# Fitting a minibinder to an archaeal dihydroneopterin aldolase

A glutamate sits among the greasy side chains of one helix in this archaeal dihydroneopterin aldolase, an enzyme of pterin metabolism. That helix and a nearby strand form the site for our 70-residue minibinder.

The target: MQESICLADLGMLSLKRRVLMTENSILVDILSKRFDGVTSLFLKNWKIDIDIGILPHEQGVLQPVLFDIEVHISGSSSPERDEIDAVVDYDYLRTLVNQTLNSRRFNLLESLASEILEGCLHPPEVIGACVSVSKLAVLDGEGEIGCSFSRIK

The starting binder: MRRFTVTGKNSRATVEAYYDEEGDVYVVDAVFESSDGIGSYSFEVEDNEEDAEEIADALERLYRELAAAE

A model of the two together, with the target as the first chain:
Amino acid sequence: MQESICLADLGMLSLKRRVLMTENSILVDILSKRFDGVTSLFLKNWKIDIDIGILPHEQGVLQPVLFDIEVHISGSSSPERDEIDAVVDYDYLRTLVNQTLNSRRFNLLESLASEILEGCLHPPEVIGACVSVSKLAVLDGEGEIGCSFSRIK
Amino acid sequence: MRRFTVTGKNSRATVEAYYDEEGDVYVVDAVFESSDGIGSYSFEVEDNEEDAEEIADALERLYRELAAAE
Repeated sequence: MQESICLADLGMLSLKRRVLMTENSILVDILSKRFDGVTSLFLKNWKIDIDIGILPHEQGVLQPVLFDIEVHISGSSSPERDEIDAVVDYDYLRTLVNQTLNSRRFNLLESLASEILEGCLHPPEVIGACVSVSKLAVLDGEGEIGCSFSRIK
Repeated sequence: MRRFTVTGKNSRATVEAYYDEEGDVYVVDAVFESSDGIGSYSFEVEDNEEDAEEIADALERLYRELAAAE
């Protein structure tokens, strides 16, 4: 029995989802070489029906969009205290997405993802982030088309 | 500048790594196409060419493994 964590073991996920998972592990590997105590927070598989797109038939019509967000934080609080001052937490990420979506209507997935990414990177303790946004009502309903933006400070 | 394409039976990945002078960042762009989707991926790395090269190397390994698994 092969027990390696290879890409074939991820076969129950779409190829796009498997690529995204591997790309985030690449970021963590790089950051872990440069920082002591990298912590990652994520919101994955978050499906929200939103009004987005540049085509006329998309205007004023909600469509399912899949959000995947991961932020990487340097471990500045590791041995000192075990709480508190967590400026970046799950509520921050959830609020950021909702505030971005409520701020205006977006035409492009790239614009939405980029704006969320900038918010993810705003706190100085965030040393890298990845934001992925995909339309699901595409390819006759059997796939996804999307983009992912990542940055390492 | 570095560019490569990895082609499998059911997938194709094109990767380009370069320095963006206007943004003063190293960029690794990838487009991955498959039967169940198309995705574009952009990595920006500030002030570290070595990290960008490591990302490109890791993506090449990933995409070659995916193609070999087809």

The binder's fourth strand pairs with the target's strand from E144 to I152, while the binder's helix lies against the target's helix. Each variant is compared with its parent, the best design so far. All structures and binding effects here are computed rather than measured, and they may be mistaken.

## 1. I38K+E54W

Binder I38 makes backbone hydrogen bonds with target E144 and G146, while binder E54 touches target I30 and forms a salt bridge with K33. Does I38K+E54W raise, lower or preserve predicted binding?

It preserves it. K38 keeps the backbone bonds and reaches target I145, while W54 stays against I30 without the salt bridge. That bridge seems dispensable, though the substitutions could offset each other.

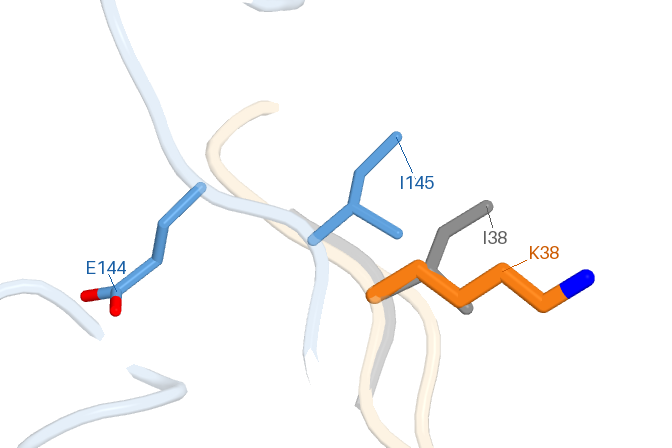
I38K beside target E144 and I145, with the old side chain gray, the new one orange and target residues blue. These views use one predicted model apiece and draw its polar contacts as dashes; the description keeps to bonds found in a majority of the models.

## 2. I38V+F43R

Binder I38 pairs with the target's strand, and binder F43 rests against target E23, L27 and S150. Does I38V+F43R reduce predicted affinity?

Yes, sharply, and the binder can no longer be placed reliably. Swapping an aromatic ring for a charge beside target L27 is the likelier cause, but neither substitution is tested alone.

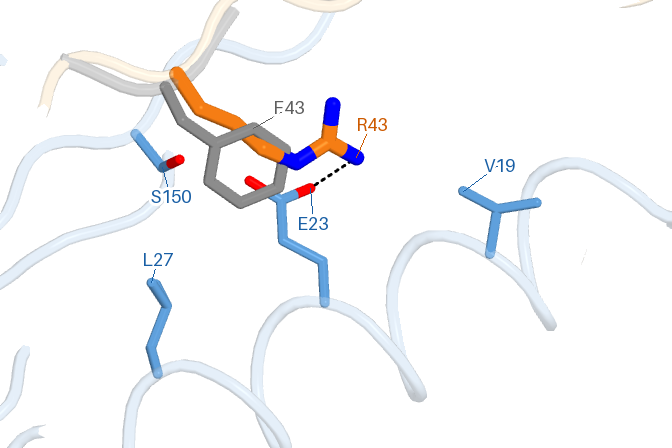
F43R with target V19, E23, L27 and S150.

## 3. A58V

Binder A58, in the helix, touches target I26. Does A58V leave modelled binding intact?

Yes, essentially untouched. V58 still meets target I26, and binder I55 now joins it, but binder E54 and L59 lose touch with target I30 and E23, respectively. The extra bulk seems only to redistribute the packing.

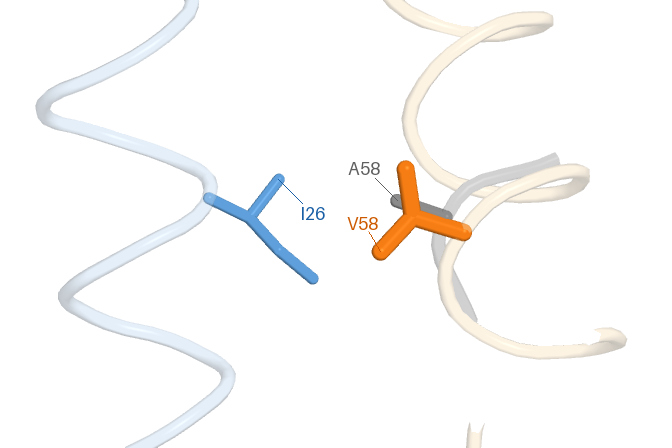
A58V beside target I26.

## 4. E46D

Binder E46, in a loop, bonds through its backbone to target I152 and leans on K153. Is E46D expected to strengthen binding, weaken it or neither?

Neither. D46 keeps both contacts and adds a salt bridge with target R151. Binder E44 already pairs with that arginine, so another acid may have little to offer.

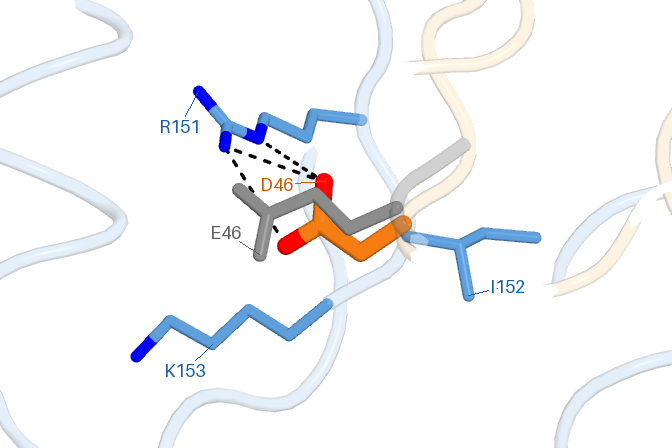
E46D with target R151, I152 and K153.

## 5. E65M

Binder E65, late in the helix, has no lasting contact with the target. Does E65M cost any predicted affinity?

No, it stays about level. M65 reaches target L7, while binder L59 slips off target E23. A hydrophobic touch at the rim apparently counts for little.

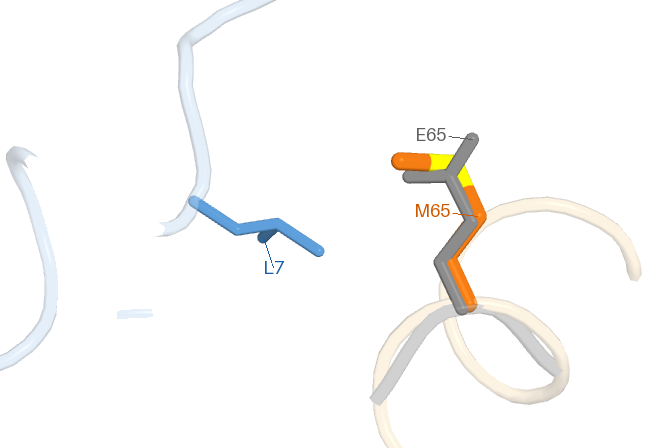
E65M near target L7.

## 6. I38H

Binder I38 holds target E144 and G146 through its backbone. Does predicted binding survive I38H?

Yes, much as it was. H38 keeps those bonds and touches target I145, as lysine does. Backbone pairing probably matters more here than the added side-chain contact.

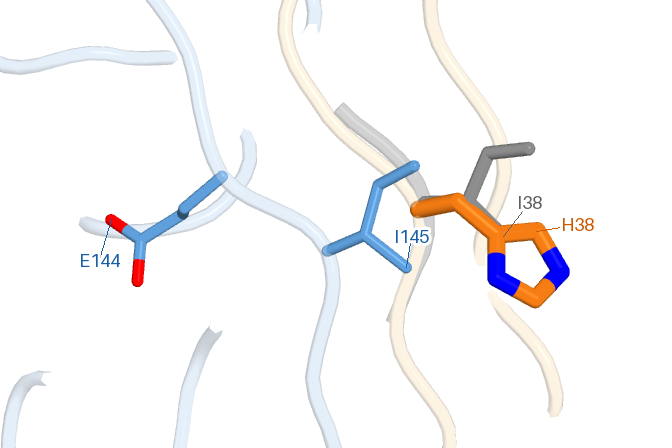
I38H beside target E144 and I145.

## 7. S40Q

Binder S40 continues the strand pairing, with backbone bonds to target G146 and S148. Does S40Q move predicted binding up, down or nowhere?

Nowhere to speak of. Q40 retains the bonds and lies against target C147. Glutamine offers the same backbone groups as serine, which may be all this position needs.

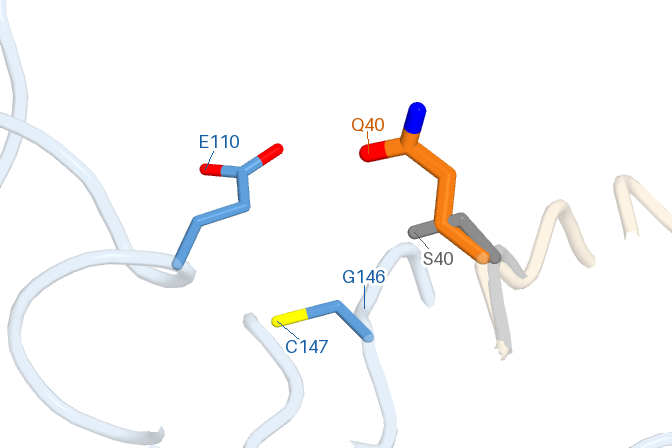
S40Q with target E110, G146 and C147.

## 8. F32Y+E46G

Binder F32 covers target L15 and V19, and binder E46 engages target I152 and K153. Does F32Y+E46G weaken modelled binding?

No, it holds about steady. Y32 keeps only target L15, and G46 just grazes I152. Binder D36 loses its hydrogen bond to target L15 and binder L59 leaves target E23, while binder I55 gains target I26. The contacts don't explain why these losses are tolerated.

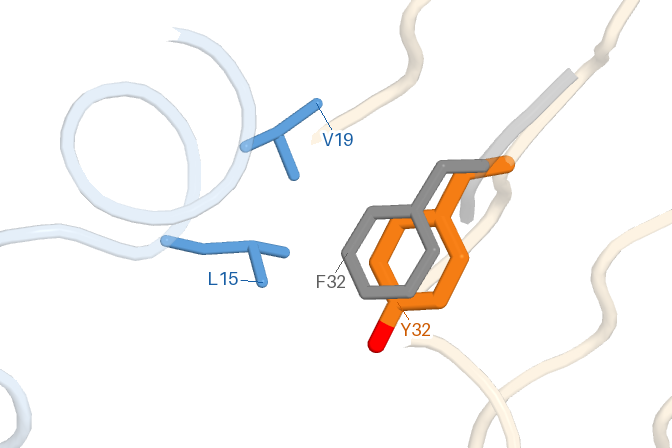
F32Y beside target L15 and V19.

## 9. F43Y+L66W

Binder F43 sits against target E23, L27 and S150, while binder L66 only brushes target L15 and V19. Is predicted binding intact after F43Y+L66W?

Yes, with no real change. Y43 keeps the ring's contacts and adds a hydrogen bond to target E23, and W66 settles against L15 and R18. The new bond may merely replace one that the glutamate would make with water.

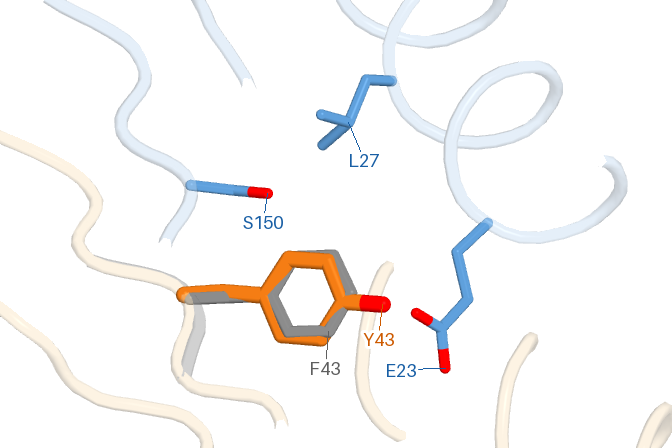
F43Y with target E23, L27 and S150.

## 10. S42N

Binder S42 makes backbone bonds with target S148 and S150. Does S42N raise, lower or preserve computed affinity?

It preserves it. N42 keeps the pairing and touches target F149, while binder Y41 and L59 lose contact with target E23. A small polar group probably gains little against an aromatic ring.

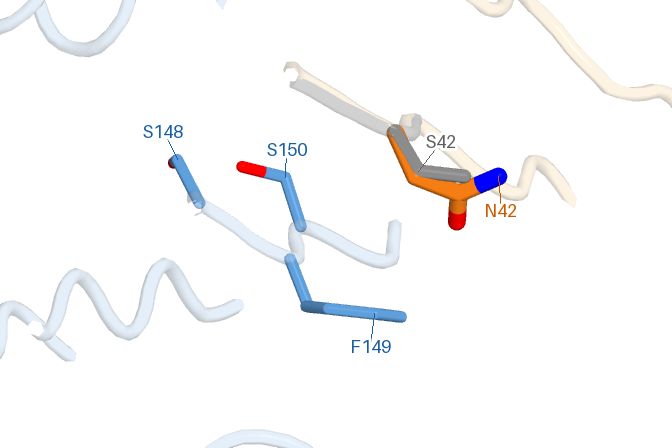
S42N with target S148, F149 and S150.

## 11. E44F

Binder E44 bonds to the backbone of target S150 and I152, and its side chain lies along R151 in a salt bridge. Does E44F reduce predicted affinity?

No, it raises it, and this variant becomes the parent. F44 keeps the backbone bonds and nestles against target F149 and R151. Binder E46 takes over the salt bridge, though binder L59 leaves target E23. A ring suits both an aromatic neighbor and arginine's flat face, so the binder likely gains packing while keeping a charge pair.

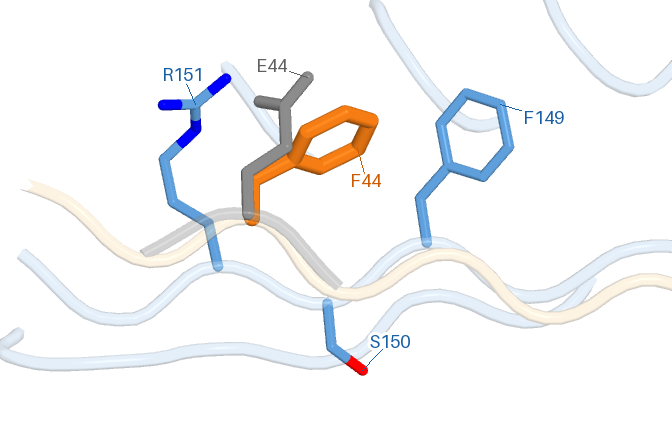
E44F with target F149, S150 and R151.

## 12. S42G+F43N

In this parent, binder S42 pairs with target S148 and S150 and touches F149, while binder F43 meets target E23, L27 and S150. Does S42G+F43N leave modelled binding intact?

No, it impairs it severely, and no dependable complex emerges. Glycine may loosen the strand, and asparagine cannot supply the ring's hydrophobic surface. Either or both could be responsible.

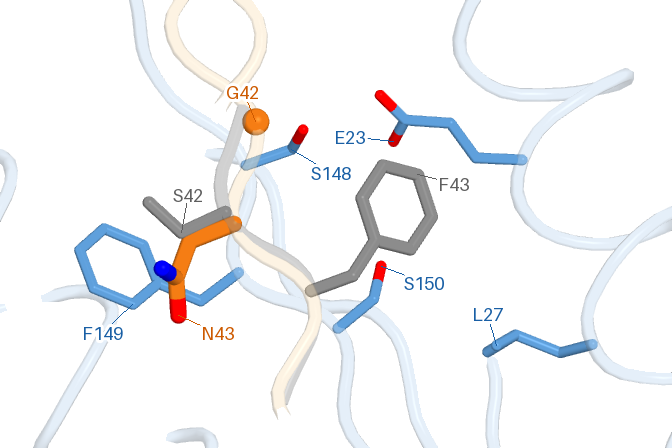
F43N and S42G with target E23, L27, S148, F149 and S150.

## 13. A58G

Binder A58 presents its methyl group to target I26. Does A58G help, hurt or maintain predicted binding?

It maintains it, although G58 hardly reaches target I26. With valine also making little difference, this contact appears to carry little weight.

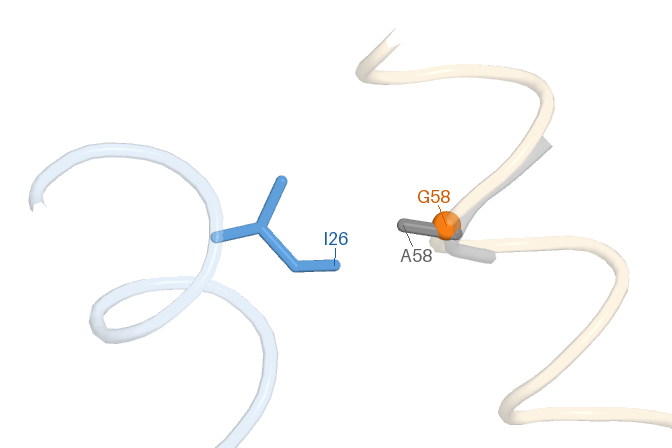
A58G beside target I26.

## 14. D47N

Binder D47 lies in the loop after the pairing strand and makes no consistent target contact. Does D47N lower expected affinity?

No, it raises it, and the substitution is carried forward. N47 has no consistent contact either. Elsewhere, binder Y41 trades target V19 for L20 and N24, hydrogen bonding to the latter, and binder F43 leaves target L27 and S150. Removing a charge may alter how the binder sits, but the contacts give no clear explanation.

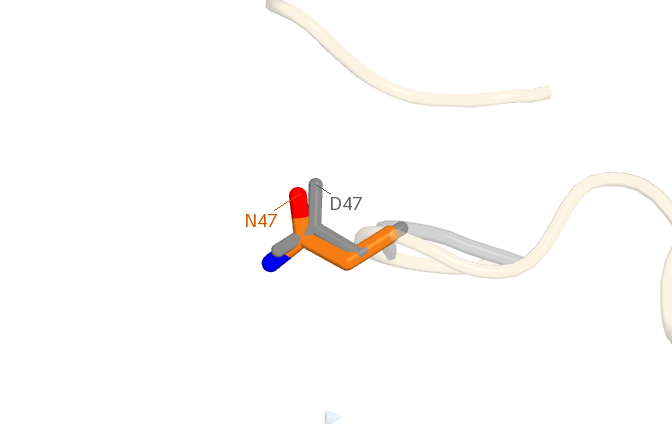
D47N, with no target residue near enough to draw.

## 15. L59F

In the current parent, binder L59 touches target I26. Does predicted binding hold up with L59F?

No, it weakens. F59 meets target E23 instead. Binder F43 regains target L27 and S150, while binder Y41 returns to target V19 and loses N24 and S150. The larger ring may fit poorly beside the glutamate, where leucine can sit.

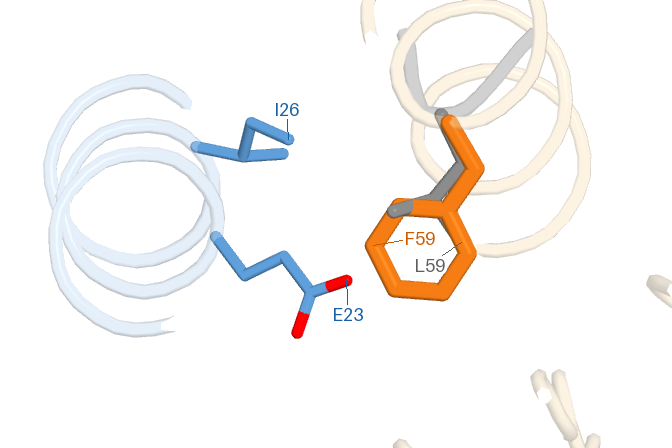
L59F with target E23 and I26.

## 16. I38R+D51R

Binder I38 pairs with target E144 and G146, while binder D51 touches target I30 and forms a salt bridge with R34. Does I38R+D51R raise, lower or preserve modelled binding?

It lowers it greatly. R38 keeps the backbone bonds and touches target I145. R51 stays against target I30 but loses the bridge, and a few other contacts shift. Since lysine is tolerated at binder position 38 in an earlier variant, suspicion falls on the new positive charge near target R34, though D51R is not isolated.

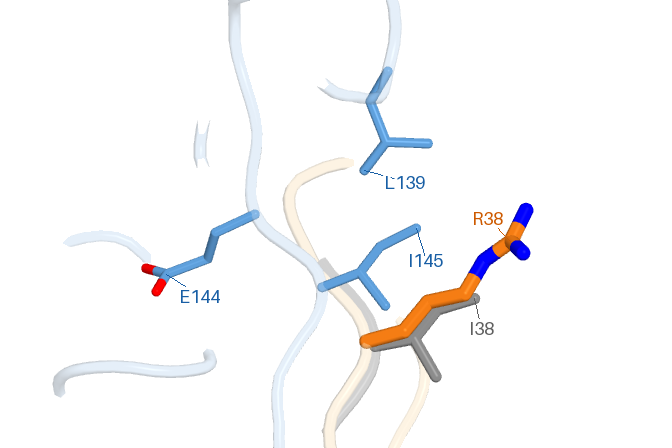
I38R with target L139, E144 and I145.

## 17. G39M+I55L

Binder G39 scarcely reaches target K16 and G146, and binder I55 contacts target I26 and I30. Does G39M+I55L reduce predicted affinity?

No, it improves it, and both substitutions are kept. M39 lies against target K16, G146 and C147, while L55 moves to L27. Binder F43 recovers target L27 and S150, and binder Y41 exchanges target N24 and S150 for V19. Methionine plausibly fills space that glycine leaves empty, but the credit belongs to the pair.

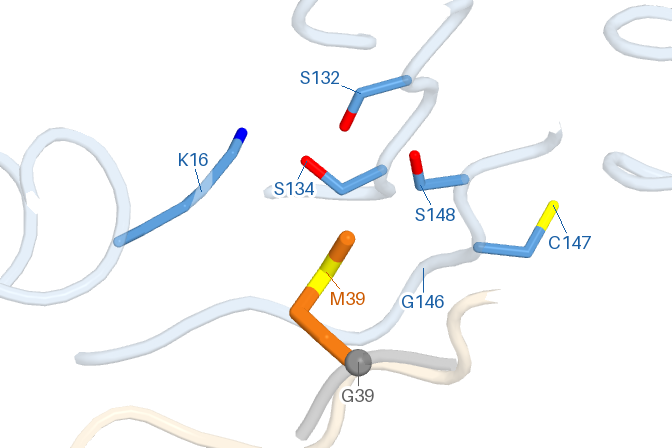
G39M with target K16, S132, S134, G146, C147 and S148.

## The resulting binder

The best design carries G39M+E44F+D47N+I55L. It has a confidently modelled interface and is predicted to bind far better than the starting binder.

Its sequence: MRRFTVTGKNSRATVEAYYDEEGDVYVVDAVFESSDGIMSYSFFVENNEEDAEELADALERLYRELAAAE

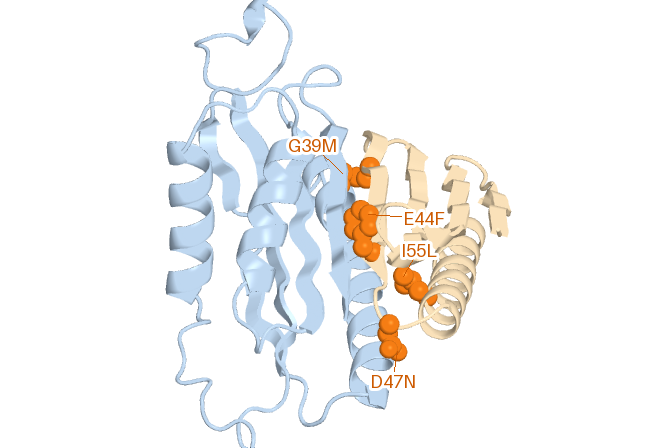
The final complex, with the target pale blue, the binder pale orange and the changed side chains as orange spheres.

## What this target wants

The predictions favor a strand whose backbone pairs with target E144 to I152 through binder positions 38, 40, 42, 44 and 46. Several side chains are tolerated along it, but phenylalanine is preferred over glutamate at 44, against target F149 and R151, with binder E46 supplying the salt bridge.

Toward the target's helix, the models favor hydrophobic cover: binder F32 over target L15 and V19, binder Y41 by target L20 and E23, and an aromatic at binder position 43 against target L27. Binder M39 and L55 help as a pair. Neutral asparagine is preferred over aspartate at binder position 47, and keeping binder D51 opposite target R34 looks prudent.

The predictions argue against phenylalanine at binder position 59. With less certainty, since these substitutions come in pairs, they also discourage arginine or asparagine at 43, glycine at 42 and arginine at 51.